Biochemist: The target is a bacterial helix-turn-helix transcriptional regulator, possibly just one domain of it: MTTNKTVAKGIRDLEDLDAVFEALAHRSRRTILSILLIRGGAMTSRDIADRFSCAWATTSRHLGVLKNAGLVSVELDGREHIYRLNRDRLVTVAGGWIDRFRS

The starting design is a 64-residue minibinder: NNNRMVEVIKIDDDGASTKWVPKSDLELLSSDQKGDWALLEFRTKDGEKVLLITPVEEAEKILQ

Predicted structure:
Amino acid sequence: MTTNKTVAKGIRDLEDLDAVFEALAHRSRRTILSILLIRGGAMTSRDIADRFSCAWATTSRHLGVLKNAGLVSVELDGREHIYRLNRDRLVTVAGGWIDRFRS
Amino acid sequence: NNNRMVEVIKIDDDGASTKWVPKSDLELLSSDQKGDWALLEFRTKDGEKVLLITPVEEAEKILQ
Repeated sequence: MTTNKTVAKGIRDLEDLDAVFEALAHRSRRTILSILLIRGGAMTSRDIADRFSCAWATTSRHLGVLKNAGLVSVELDGREHIYRLNRDRLVTVAGGWIDRFRS
Repeated sequence: NNNRMVEVIKIDDDGASTKWVPKSDLELLSSDQKGDWALLEFRTKDGEKVLLITPVEEAEKILQ
């Protein structure tokens, strides 16, 4: 029986970096993150959709990529989904990698 | 100068893009601020909603 201890931490760190930087490599997704930050860290699906001139399916796909990268979380509050910015993950994963290059 | 061009963000099905719009063509709909960053929402003369995410000092210059 294989346990989680056989999965090297270094491989997970690389996968985290890939997911986070891939999610950041799109203007719409960076704009979503910036809007979430400035609007207090959380927004309903409707609040986010009001900022976009596109179909919700397009917006939802971007939110899905952000969620899968761990940069946003979603929870159901009544009949509305609430999207929350995960600032700590963004700073730790992407910022931590960038910080390796500081003198 | 009232003829100042402002680079704004439009988000549509093709993604986020930027365009230059004369300040005189922008009507402020809302502003939000967190720390040194501002989020401005405008309507253009064509009725289009556009955004500006910029340092507060720059936002103040645009809104004067």

How does it sit on the target?

Structural biologist: It has no reliable placement, so there are no contacts to describe. Every structure and binding effect here is computed rather than measured. Each design is compared with its parent, the best design so far, and all edits are in the binder.

Biochemist: How does D32→L, in strand 3, change affinity for the target?

Structural biologist: D32 has no identifiable partner, and the edit probably lowers affinity. The predicted placement stays uncertain, so contacts can't explain why leucine fares worse than aspartate. D32 stays.

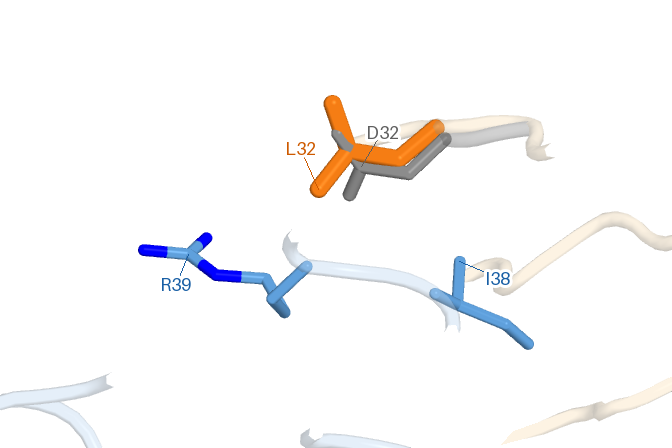
D32→L beside target I38 and R39, with the old side chain gray, the new one orange and target residues blue. Only one of the repeated predictions is pictured each time, with dashes for its possible hydrogen bonds; some don't hold up in repeat predictions, and the text doesn't count them.

Biochemist: What's the binding outcome of L39→A, in strand 4?

Structural biologist: What L39 touches is also unknown. A reduction is predicted. Alanine removes most of a hydrophobic side chain, but with neither version convincingly docked, I can't say what that costs at the interface. We keep L39.

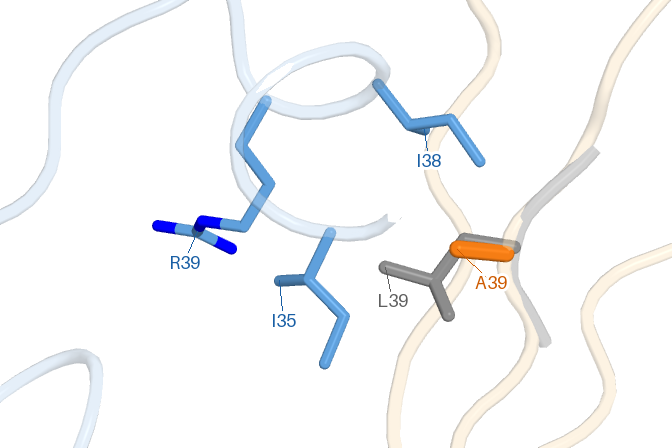
L39→A with target I35, I38 and R39.

Biochemist: Give a verdict on D13→Y in a loop with A16→N in strand 2: tighter, looser, or same binding?

Structural biologist: Neither old residue has contacts I can trust, and predicted binding is about the same. The two larger side chains still leave the binder without a settled position, and the parent stands.

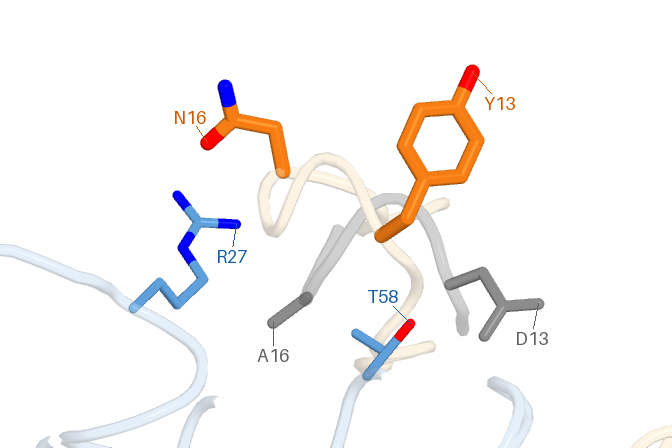
D13→Y and A16→N with target R27 and T58, the old binder superimposed on the new pose.

Biochemist: How do I11→V in strand 1 and K34→N in strand 3 change affinity?

Structural biologist: I11 and K34 have no defined partners. The edits are predicted to raise affinity, and the binder now takes a definite position. V11 rests against target T31 and F52 and makes a backbone-to-backbone hydrogen bond with target S53. N34 hydrogen-bonds to the backbone of target L37 and lies against target I38.

The smaller valine may let the strand approach more closely, and losing lysine may ease repulsion from an arginine-rich surface. I can't divide the credit, and both edits enter the new parent.

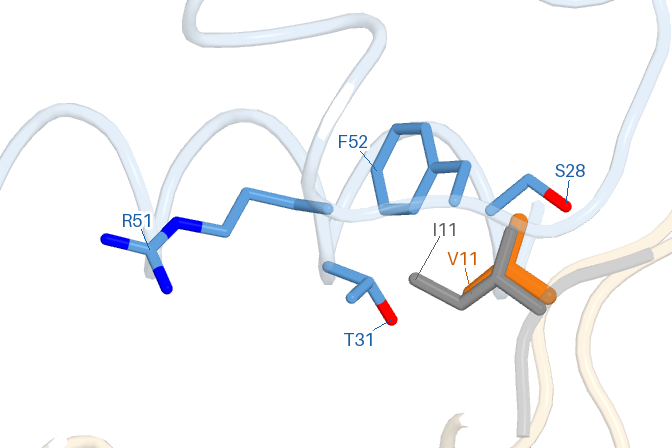
I11→V with target S28, T31, R51 and F52.

Biochemist: What's the outcome of N34→D with A38→N in strand 4?

Structural biologist: N34 has those contacts with target L37 and I38, while binder A38 only grazes target I38. The prediction is a reduction in binding, and the placement becomes uncertain again. Aspartate can't donate a side-chain hydrogen bond to a backbone carbonyl as asparagine can, and a larger residue at binder position 38 might crowd the target helix. Either could be responsible, and neither is kept.

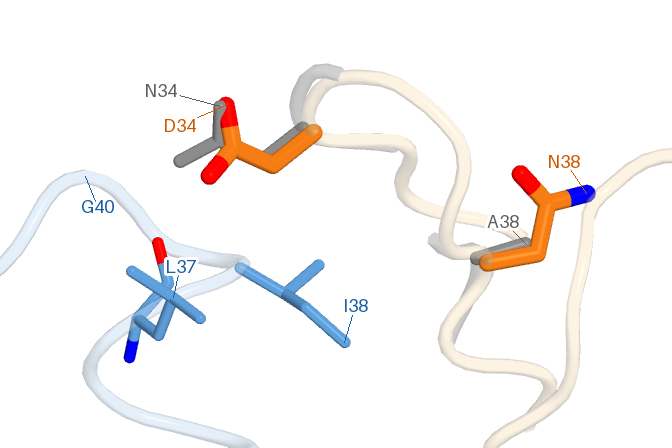
N34→D and A38→N with target L37, I38 and G40.

Biochemist: Tighter, looser, or the same for V11→Q with N34→L?

Structural biologist: V11 meets target T31, F52 and S53, and N34 meets target L37 and I38. Looser, by prediction, with no dependable docking left. Glutamine may be too long and polar for the spot beside target F52, and leucine has no side-chain hydrogen bond to offer. The effects can't be separated, and the parent stays.

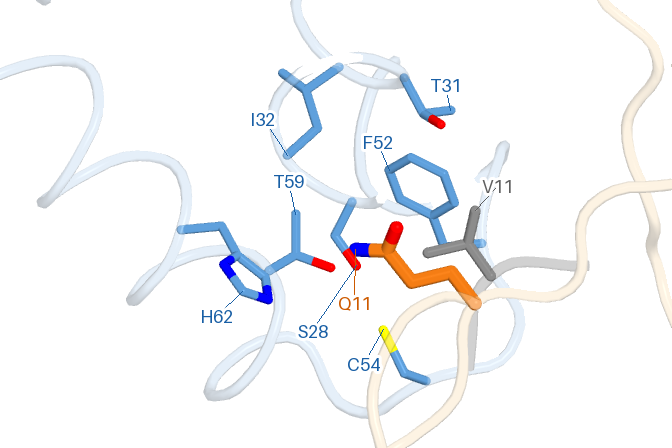
V11→Q with target residues including S28, T31, F52 and C54.

Biochemist: How does E60→K, in the binder's helix, change affinity?

Structural biologist: E60 makes no lasting contact with the target, and predicted affinity is essentially unchanged. K60 makes none either, which is probably why reversing the charge matters so little. The edit is dropped.

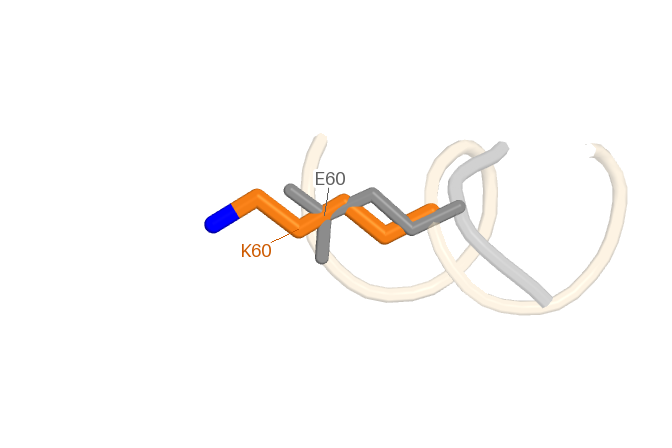
E60→K, with no target residue close enough to draw.

Biochemist: What's the binding outcome of E41→T, in strand 4?

Structural biologist: E41 forms a salt bridge with target R51. A large improvement is predicted. T41 hydrogen-bonds to the same arginine, binder K49 gains a hydrogen bond from its backbone to target S53, and binder L39 loses its contact with target R39.

Threonine is short and suits a strand, so it may let the sheet settle better while still engaging target R51. A salt bridge isn't automatically the best way to meet a charge. This becomes the parent.

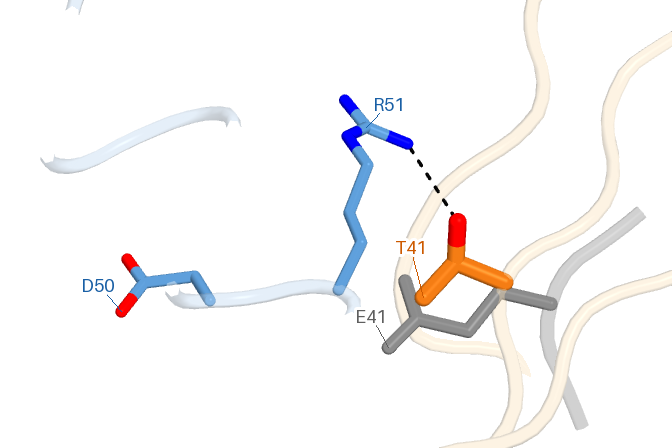
E41→T with target D50 and R51.

Biochemist: Give a verdict on L52→V, in strand 5.

Structural biologist: L52 has no consistent target partner. Binding is predicted to be tighter. V52 has no such partner either, so contacts don't explain the gain. Valine's preference for strands might steady the sheet, but that is conjecture. The edit is carried forward.

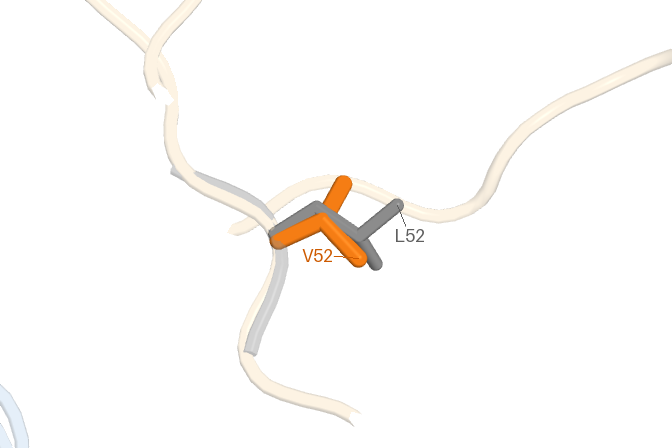
L52→V, with no target residue near enough to show.

Biochemist: How do D12→A in a loop and K49→E in strand 5 change affinity?

Structural biologist: D12 leans on target S53, while K49 hydrogen-bonds to the backbone of target D50 and lies along target R51. The pair is expected to lower affinity. A12 only brushes target S53 and C54. E49 still meets target R51 but loses the hydrogen bond, and binder K10 picks up contact with target S53.

Glutamate can't replace lysine as a donor, which may matter, though so may the thinner loop contact. Both edits are discarded.

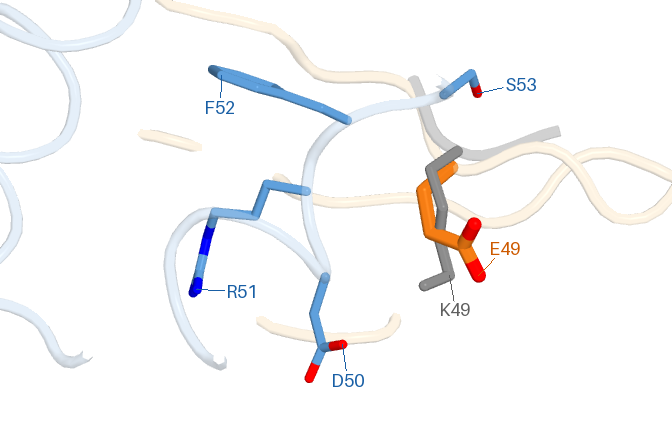
K49→E with target D50, R51, F52 and S53.

Biochemist: What's the outcome of D46→K in a loop with E48→Q in strand 5?

Structural biologist: D46 has no persistent contact, and E48 just reaches target S53. No meaningful shift in binding is predicted. K46 and Q48 behave like the residues they replace, although binder L39 loses contact with target R51. These charges seem peripheral, and the parent is retained.

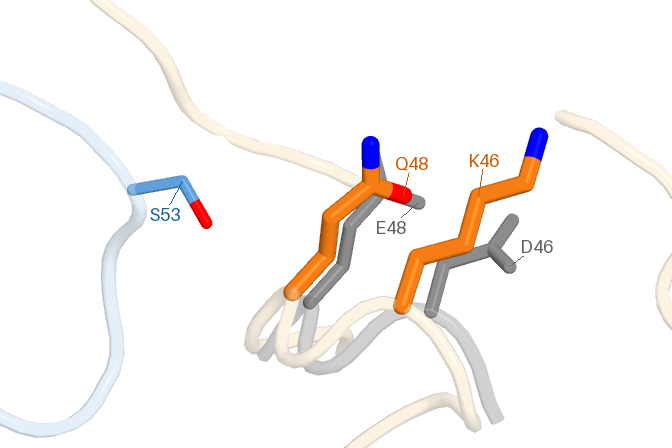
D46→K and E48→Q with target S53.

Biochemist: Tighter, looser, or the same for K10→L in strand 1 with W20→L in strand 2?

Structural biologist: Neither K10 nor W20 reliably touches the target. Tighter, the prediction says. L10 grazes target S53, and L20 has no regular contact. Binder T41 now presses against target R51, while binder D12 and L39 lose contacts with target S53 and R51, respectively.

Those mixed changes offer no clear explanation, though the sheet may be sitting a little differently. Both edits join the parent.

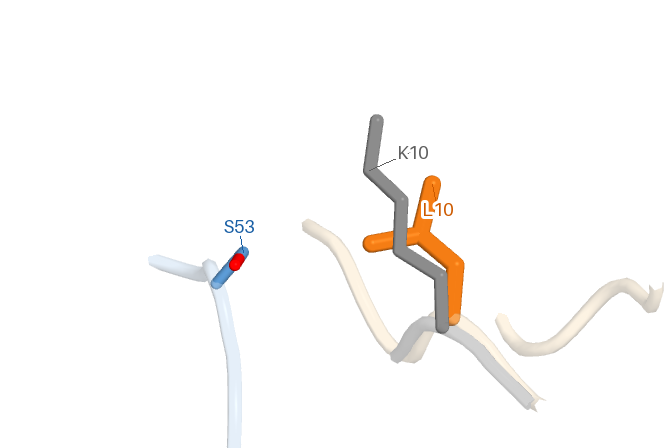
K10→L with target S53.

Biochemist: How do P55→S in strand 5 and K61→R in the helix change affinity?

Structural biologist: Neither old residue holds a target contact, and computed affinity stays about level. S55 and R61 don't engage the target either, so these positions appear to lie outside the interface. Neither edit is adopted.

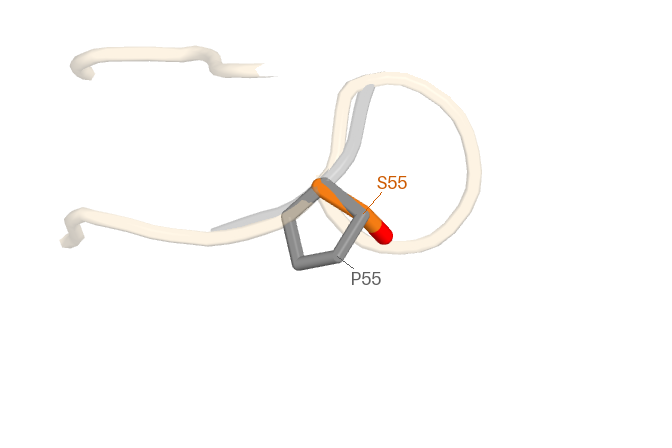
P55→S, with no target residue within drawing range.

Biochemist: What's the binding outcome of D32→E with L51→Y in strand 5?

Structural biologist: In this parent, D32 lies against target R39 and forms salt bridges with target R39 and R51. Binder L51 nestles against target R51 and F52. A large reduction is predicted.

E32 keeps both salt bridges but loses the close packing. Y51 still meets target R51 and hydrogen-bonds to its backbone, but gives up target F52. Binder I53 gains contact with target S34, yet binder V11 leaves target S28, binder S30 loses its hydrogen bond to target R51, and binder T41 no longer presses on that arginine. One or both longer side chains may disturb a close fit. The parent stays.

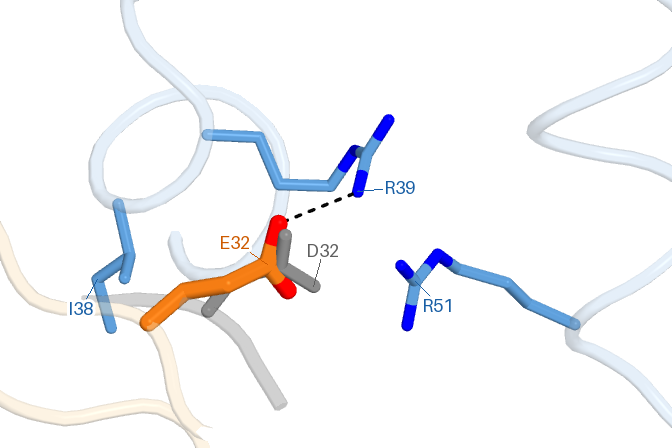
D32→E with target I38, R39 and R51.

Biochemist: Give a verdict on D32→W with W37→Q in strand 4.

Structural biologist: D32 bridges the two target arginines, and W37 rests on target I38. Predicted binding is much looser. W32 lies against target I38 and R39 and hydrogen-bonds to the backbone of that isoleucine, but both salt bridges vanish. Q37 still touches target I38. Binder N34 gains a hydrogen bond to the target I38 backbone, binder L39 regains target R39, and binder V11 loses target S28.

The added contacts probably can't replace the charge pairing, although removing the ring at binder position 37 could also hurt. Neither edit is kept.

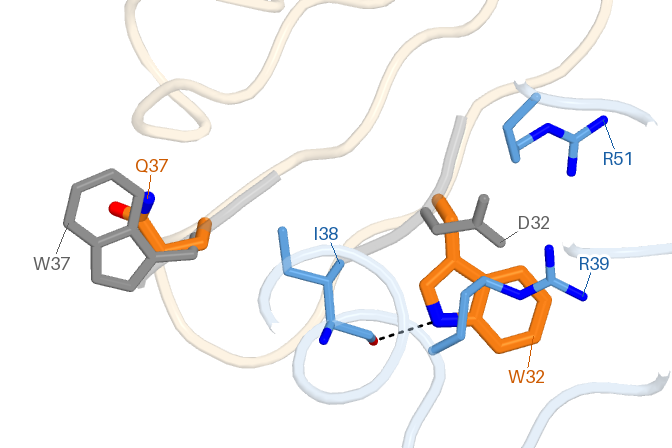
D32→W and W37→Q with target I38, R39 and R51.

Biochemist: How does I9→L, in strand 1, change affinity?

Structural biologist: I9 makes only glancing contact with target T31, and the edit is predicted to leave affinity about unchanged. L9 sits more fully against that threonine, apparently too small a difference to matter. I9 stays.

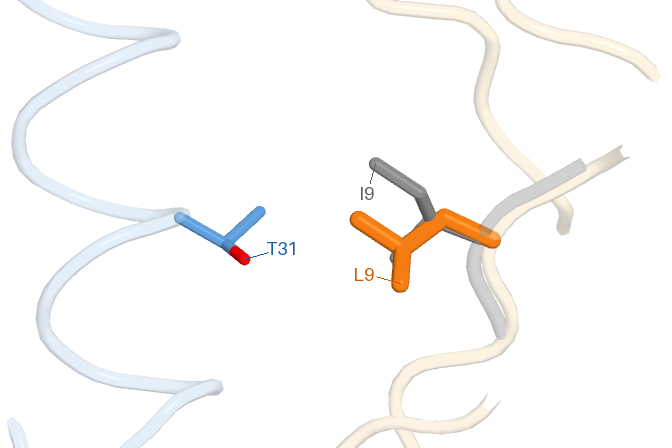
I9→L with target T31.

Biochemist: Which design comes out best overall?

Structural biologist: The one carrying K10→L, I11→V, W20→L, K34→N, E41→T and L52→V: NNNRMVEVILVDDDGASTKLVPKSDLELLSSDQNGDWALLTFRTKDGEKVLVITPVEEAEKILQ

It is predicted to bind far better than the start, with a confidently modelled interface.

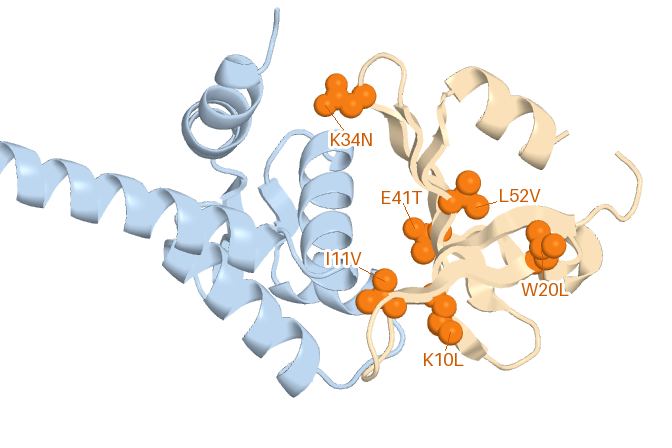
The whole final complex, with the target pale blue, the binder pale orange and side chains that differ from the start as orange spheres.

Biochemist: So what does this target want from a binder?

Structural biologist: The predictions favor a sheet that fits closely around target R39 and R51 and covers the hydrophobic residues nearby. On the binder, that means a short acid, D32, pairing with both arginines, and small hydroxyl residues, S30 and T41, hydrogen-bonding to target R51. Threonine over glutamate at binder position 41 is the strongest lesson from a single edit, and binder V52 seems to help indirectly.

For hydrophobic cover, they favor binder V11 and L51 against target F52, binder W37 on target I38, and binder L39 on target I35 and I38. Donors at binder N34 and K49 reach the backbone of target L37 and D50, and the backbones of binder V11 and K49 bond to target S53. Binder D13 adds hydrogen bonds to target A55 and T58, and binder A16 meets target R27.

The predictions argue against a larger or uncharged residue at binder position 32, a long polar one at 11, tyrosine at 51, alanine at 39, and losing the donors at 34 and 49. These cautions come from paired edits or uncertain placements, so each is an inference.